Designing a minibinder against the toxin RelE

The site considered here, on the addiction module toxin RelE from Alphaproteobacteria, posed a problem of mixed chemistry. Aliphatic and aromatic side chains lay among charged and polar ones, on a mostly helical surface bordered by a strand. Covering nonpolar groups is generally favorable, but taking water away from polar groups is costly unless they find new partners, and a binder had to balance the two.

Target sequence: MRRVVWTAEAIANLDSIFTYVAGFNAPAAARLAQRLQTAANSLVEHPERGRAASRGLRELATIHPYLIRYRFSDEAVVILRIRHGAQRPD

Starting binder sequence: HITEKEAVAKLIAKMERVLDVPGIDAKKEIKSLLERLEKADAEGQRKVLSDLINLFADAFESA

Backbone model:
Amino acid sequence: MRRVVWTAEAIANLDSIFTYVAGFNAPAAARLAQRLQTAANSLVEHPERGRAASRGLRELATIHPYLIRYRFSDEAVVILRIRHGAQRPD
Amino acid sequence: HITEKEAVAKLIAKMERVLDVPGIDAKKEIKSLLERLEKADAEGQRKVLSDLINLFADAFESA
């Protein structure tokens, strides 16, 4: 079974998101962090869920407006970054 | 240049501010998680991060 690996940058991104939200709503920050972790962990079973991004990378967008950028192999899903996506007009 | 361990430790340190709830000893929980983190390999670091996040969520679901 694949392992999930969080890079230092991804953990720092989570920390920044948590800190920002917790400044006005600590329960919301905790729920958001749990949702992000759960979404990242879901990639163990379904690593191709995210859309293709740059070369060799993927992005999971299930926790709007946050994007989880990752790569995977048979051995691991590596969570590289979490960022706040801009809403695009259609 | 911060390491994964340092990044997790920073997030653990925020627990006291976030878990200002009667009946929860945030200082005790912080100490326990930091002790585990110091001895952890890469898998253990991920486990500590997971446990921290779940602790936050559980604390607010009980409230």

The binder, 63 residues long, met the target through its first and third helices. All structures were computed, and every verdict on binding was a prediction drawn from a modelled interface, with nothing measured. Each step made a mutation in the running best, initially the starting design, and was judged against it.

Step 1. Phe60→Leu changed a residue near the end of the binder's third helix, where the ring rested on Ala26, Pro27 and Ala30 of the target. The modelled interface deteriorated, and Phe60 stayed. The variant could not be placed reliably on the target, so its contacts were unknown. A broad ring probably covered this patch of small side chains better than leucine could.

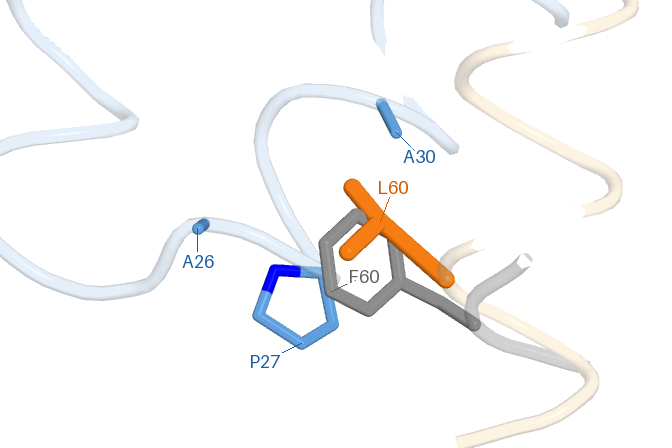
Phe60→Leu beside target Ala26, Pro27 and Ala30, with the old side chain in gray, the new one in orange and target residues in blue. The close-ups each come from a single predicted structure, whose polar contacts are dashed; the description keeps to bonds found in a majority of the models.

Step 2. In the binder's first helix, Glu4 lay against target Thr7, Ala8 and Ile11, and Glu4→Asp shortened it while keeping its charge. This made the modelled interface deteriorate, and the mutation was dropped. No dependable bound arrangement emerged. With one methylene fewer, aspartate may have offered too little nonpolar surface to this largely nonpolar spot.

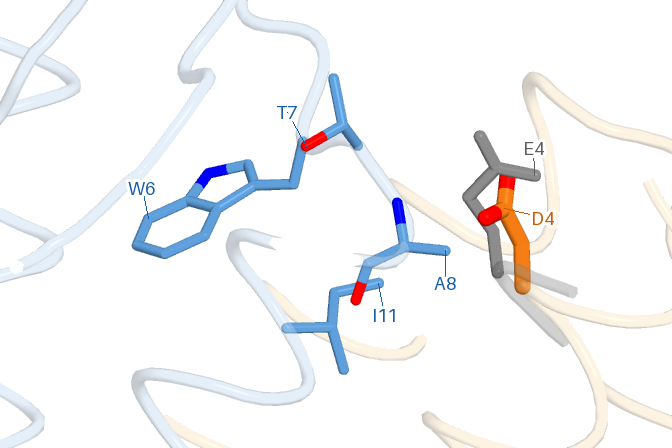
Glu4→Asp with target Trp6, Thr7, Ala8 and Ile11.

Step 3. Glu4→Ile put a branched hydrocarbon in place of the same glutamate, next to target Thr7, Ala8 and Ile11. The modelled interface held level, so the starting design remained the running best. Ile4 touched only target Ala8. Elsewhere, binder Met15 reached target Phe18 and binder Val18 reached target Ala26, while binder Val8 left target Ile11. These gains and losses may have cancelled.

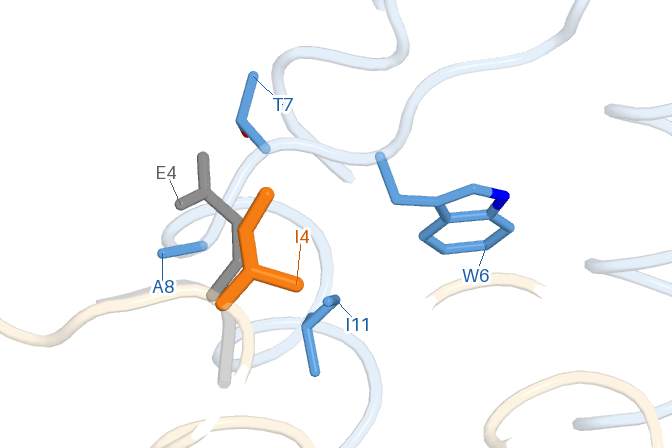
Glu4→Ile with target Trp6, Thr7, Ala8 and Ile11.

Step 4. Arg46→Gln altered the third helix where it met the target's strand. The arginine had hydrogen-bonded to the backbone of target Val4 and leaned on Val5, with its positive charge close to that of target Arg3. The modelled interface improved greatly, and Gln46 entered the running best. Glutamine lay against target Val5 and Trp6 and hydrogen-bonded to the Trp6 backbone. Binder Met15 also gained contact with target Phe18, and binder Val18 with target Ala22 and Ala26. The likely explanation was that a neutral amide removed the repulsion while still giving the strand a hydrogen-bonding partner.

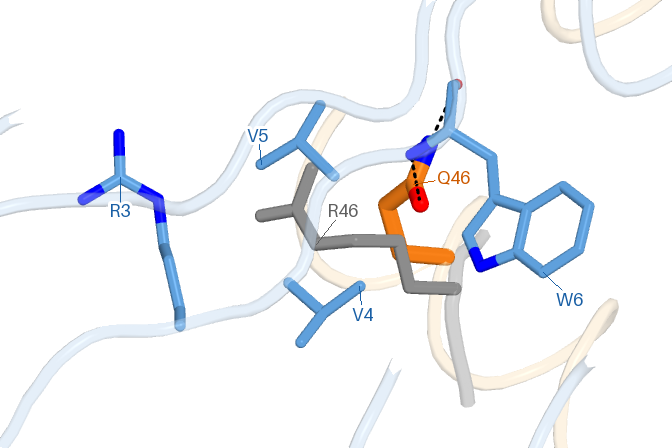
Arg46→Gln alongside target Arg3, Val4, Val5 and Trp6.

Step 5. Leu11→Lys introduced a charge in the first helix, where leucine sat against target Leu14 and Asp15. A large deterioration of the modelled interface followed, and leucine was retained. The lysine variant had no trustworthy placement. Although it might have paired with target Asp15, losing nonpolar packing and partly burying a charge probably cost more than such a pair could repay.

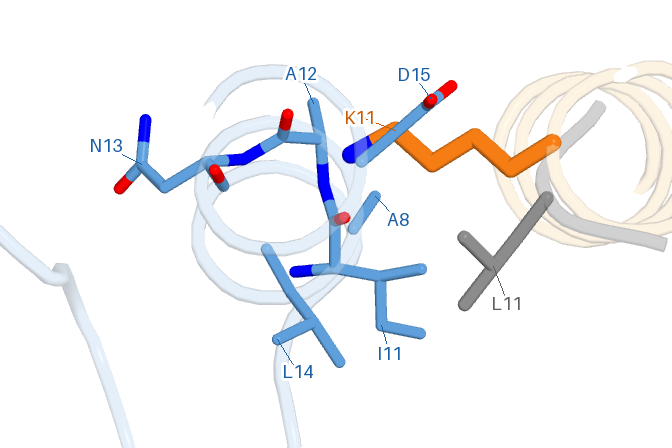
Leu11→Lys, overlaid on the earlier design's pose, with target residues including Ile11, Leu14 and Asp15.

Step 6. Ala57, in the binder's third helix, touched target Gln34, and Ala57→Met lengthened it considerably. The modelled interface deteriorated, leaving the running best as it was. Methionine reached target Ala30 and Arg31 as well as Gln34, and binder Lys14 settled against target Asp15, but binder Val18 lost target Ala22. The added bulk may have shifted how the helices sat, so that wider contact did not mean a better fit.

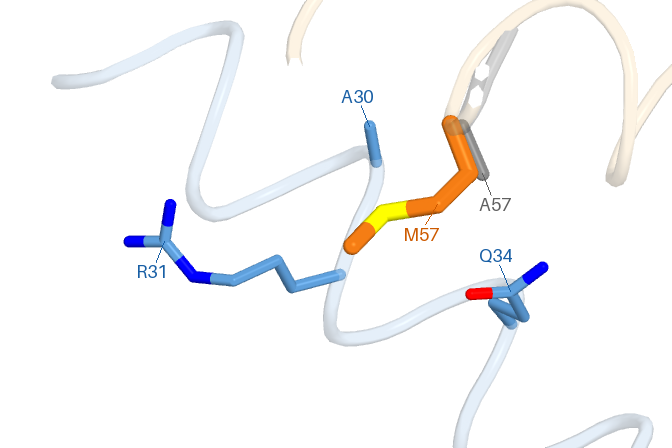
Ala57→Met with target Ala30, Arg31 and Gln34.

Step 7. Glu61→Tyr replaced a residue at the end of the third helix that only grazed target Gln34. There was no appreciable change in the modelled interface, and the mutation was not kept. Tyrosine found no lasting contact with the target, which suggested that the position lay too far out to matter much.

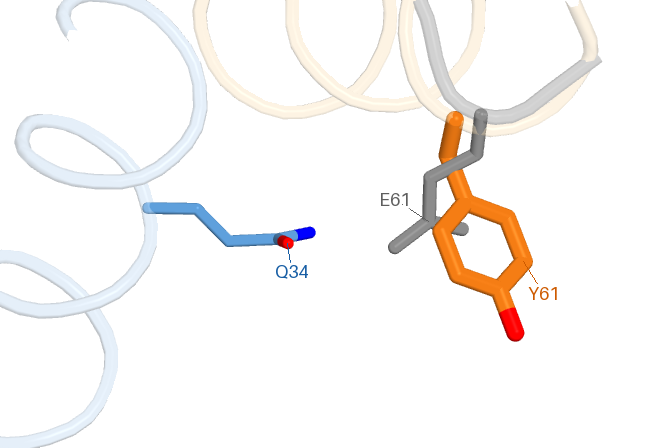
Glu61→Tyr with target Gln34.

Step 8. Ile2→Phe enlarged a residue in the binder's N-terminal loop that had brushed target Ala8. The modelled interface was essentially unchanged, and Ile2 remained. The ring did lie against target Ala8 and Ala12, but contact made from a presumably mobile terminus may have been worth little.

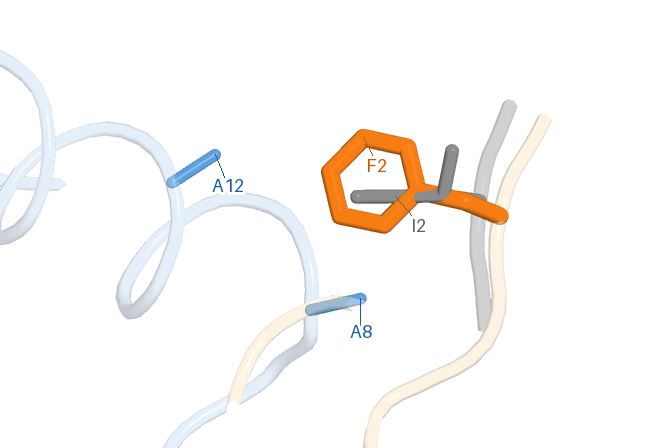
Ile2→Phe near target Ala8 and Ala12.

Step 9. Ala7→Leu placed a larger nonpolar group in the first helix, where the alanine methyl met target Ile11. The modelled interface deteriorated sharply, so alanine stayed. Leucine contacted target Ala8, Ile11 and Ala12, while farther along the helix binder Val18 parted from target Ala22. Binder and target probably approached so closely here that leucine acted as a wedge.

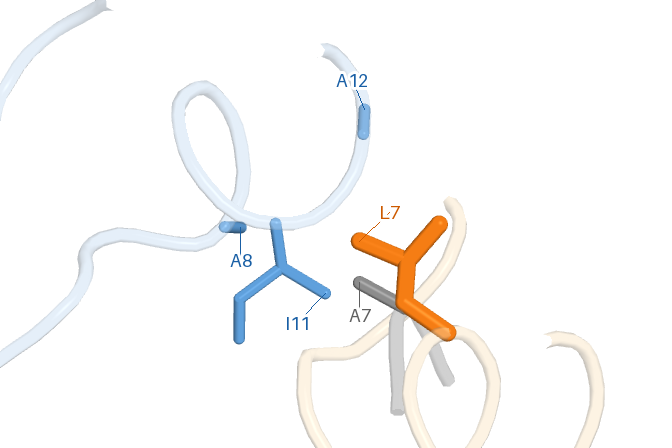
Ala7→Leu with target Ala8, Ile11 and Ala12.

Step 10. Binder Leu49, in the third helix, rested on target Trp6 and Ile11. With Leu49→Tyr the modelled interface deteriorated, and the variant was set aside. Tyrosine kept the same partners, and binder Lys14 gained packing against target Asp15 and Thr19. However, binder Ser50 lost its hydrogen bond to target Gln37, and binder Val18 lost touch with target Ala22. Making room for the rigid ring seemed to disturb the fit elsewhere.

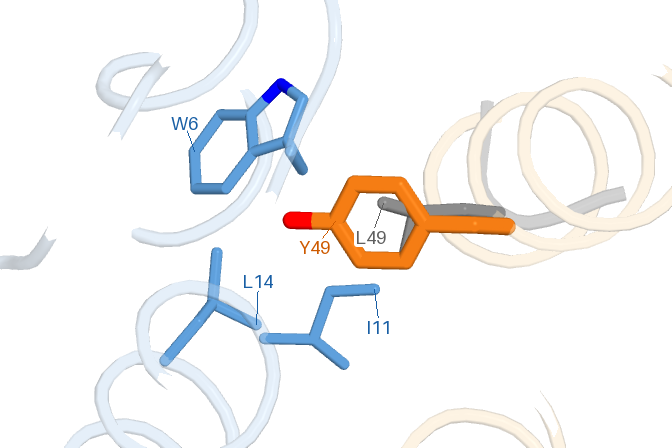
Leu49→Tyr with target Trp6, Ile11 and Leu14.

Step 11. Glu4→Leu changed the first-helix glutamate, which in the running best touched target Thr7 and Ala8. The modelled interface neither improved nor deteriorated, and the mutation was not carried forward. Leucine merely skimmed target Trp6, Thr7, Ala8 and Ile11, and binder Val8 lost target Ile11. As with isoleucine, making this position nonpolar did not appear sufficient in itself.

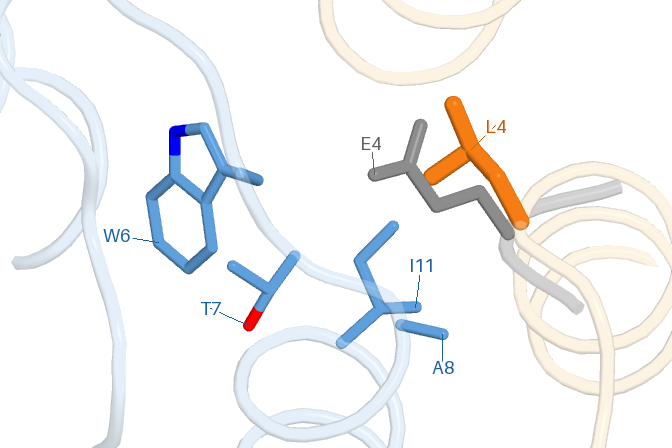
Glu4→Leu with target Trp6, Thr7, Ala8 and Ile11.

Step 12. Glu4→Val exchanged that glutamate, still against target Thr7 and Ala8, for a short branched side chain. The modelled interface improved, and the variant became the running best. Binder Val4 contacted target Ala8, while binder Val8 again lost target Ile11. Isoleucine had made the same local contact, though before Gln46 was present, so contacts alone did not explain the difference. Perhaps the spot suited a residue both compact and nonpolar, since aspartate was short but charged, and isoleucine and leucine were nonpolar but larger.

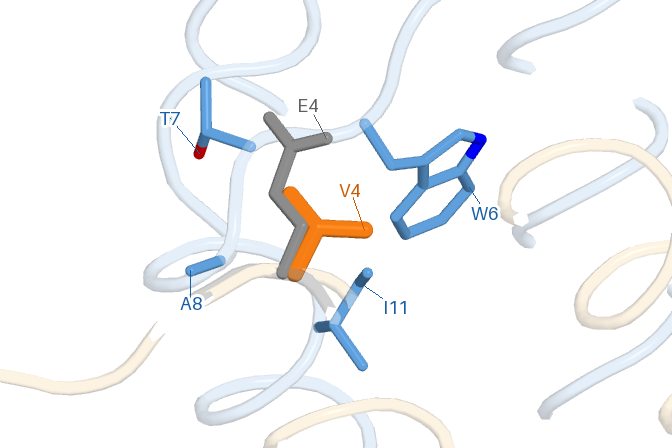
Glu4→Val with target Trp6, Thr7, Ala8 and Ile11.

Step 13. Phe56→Val reduced a third-helix side chain that lay on target Phe18 and Ala30. The result was an improvement in the modelled interface, and Val56 was carried forward. Valine made only faint contact with target Ala30, so the contacts offered no clear reason for the gain. One possibility was that the larger ring had crowded target Phe18.

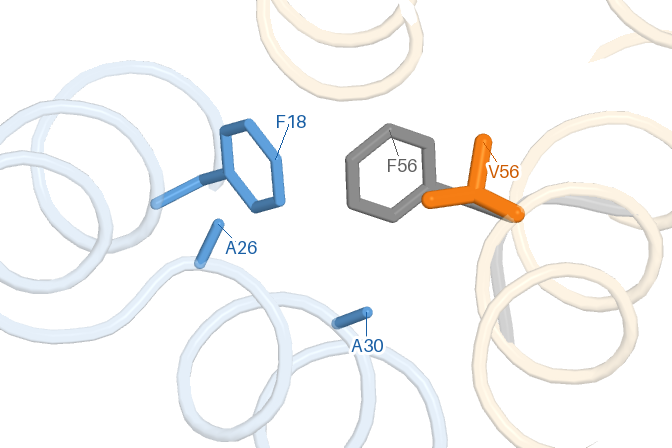
Phe56→Val with target Phe18, Ala26 and Ala30.

Step 14. Lys14→Thr replaced a first-helix residue that formed a salt bridge with target Asp15 and a hydrogen bond with target Thr19. The modelled interface improved, and Thr14 joined the running best. Threonine hydrogen-bonded to target Asp15 and nestled against both Asp15 and Phe18. Contacts also appeared between binder Leu11 and target Ile11, binder Val18 and target Ala22, and binder Val56 and target Phe18. Exposed salt bridges often contribute little, and the shorter residue probably kept a polar partner for the aspartate while letting the surfaces settle together.

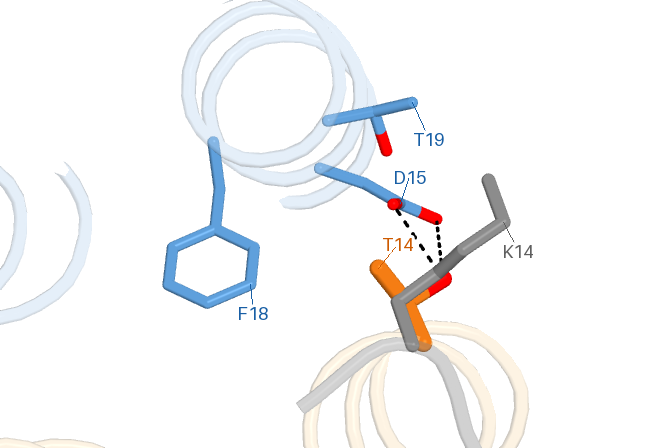
Lys14→Thr with target Asp15, Phe18 and Thr19.

Step 15. Thr3→Ser removed a methyl group from a binder loop residue in glancing contact with target Ala8. The modelled interface stayed much the same, and threonine was retained. Serine touched that alanine just as lightly, so the methyl apparently played little part.

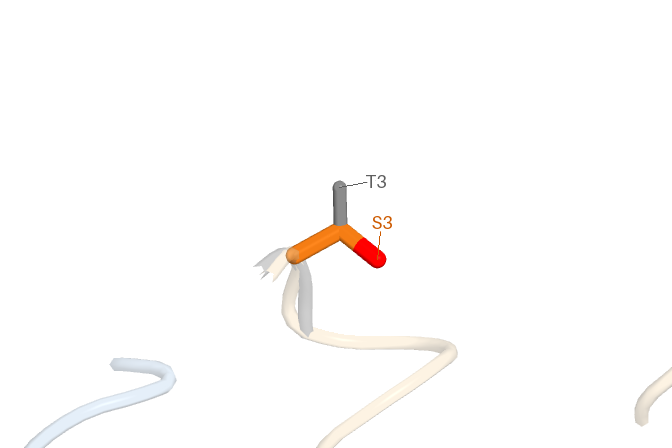
Thr3→Ser, with no target residue near enough to be drawn.

Step 16. Leu11→Tyr put an aromatic ring in the first helix, where leucine now contacted target Ile11 and Asp15. The modelled interface deteriorated, and the running best stood. Tyrosine lay against target Leu14, Asp15 and Phe18 but not Ile11, and binder Val56 lost target Ala30. Taken with the lysine result, this suggested a space suited to a medium hydrocarbon, with little tolerance for a longer side chain with a polar tip.

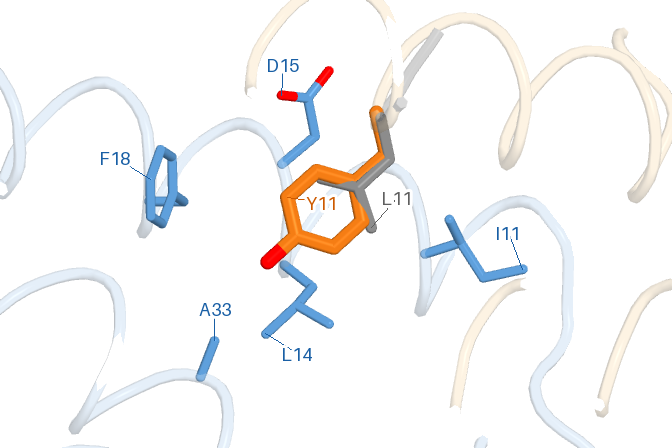
Leu11→Tyr with target Ile11, Leu14, Asp15, Phe18 and Ala33.

The best design overall was the one from step 14, carrying Glu4→Val/Lys14→Thr/Arg46→Gln/Phe56→Val. Its modelled interface was greatly improved over the start and was predicted with confidence.

Final binder sequence: HITVKEAVAKLIATMERVLDVPGIDAKKEIKSLLERLEKADAEGQQKVLSDLINLVADAFESA

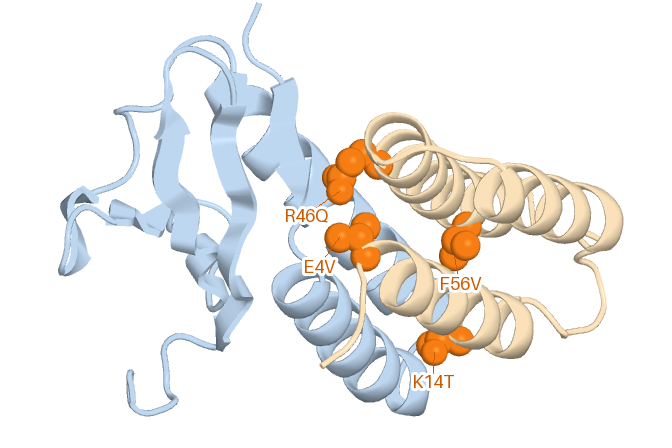
The whole final complex, with the target in pale blue, the binder in pale orange and the side chains that differ from the start as orange spheres.

The predictions favored a close nonpolar fit supported by neutral hydrogen-bonding groups. On the binder's first helix, this meant compact Val4 and small Ala7 at target Ala8, with Ala7 and aliphatic Leu11 against target Ile11. Short, polar Thr14 partnered target Asp15, while binder Met15 and Val18 covered target Phe18. On the third helix, neutral Gln46 at the target's strand brought the largest gain. Binder Leu49 suited target Trp6 and Ile11, valine was preferred to phenylalanine at position 56, and the ring of Phe60 was preferred to leucine over target Ala26, Pro27 and Ala30. Binder Ile53 added packing, and Ser50 and Asn54 hydrogen-bonded to target Gln37 and Gln34 respectively, although these positions, like 15 and 18, were never varied.

The predictions disfavored a positive charge near target Arg3, aspartate at binder position 4, lysine or tyrosine at 11, and the bulkier residues tried at 7, 49 and 57. They were largely indifferent to the peripheral mutations at 2, 3 and 61. On this surface, they favored side chains that matched the available space over those that simply touched more of the target.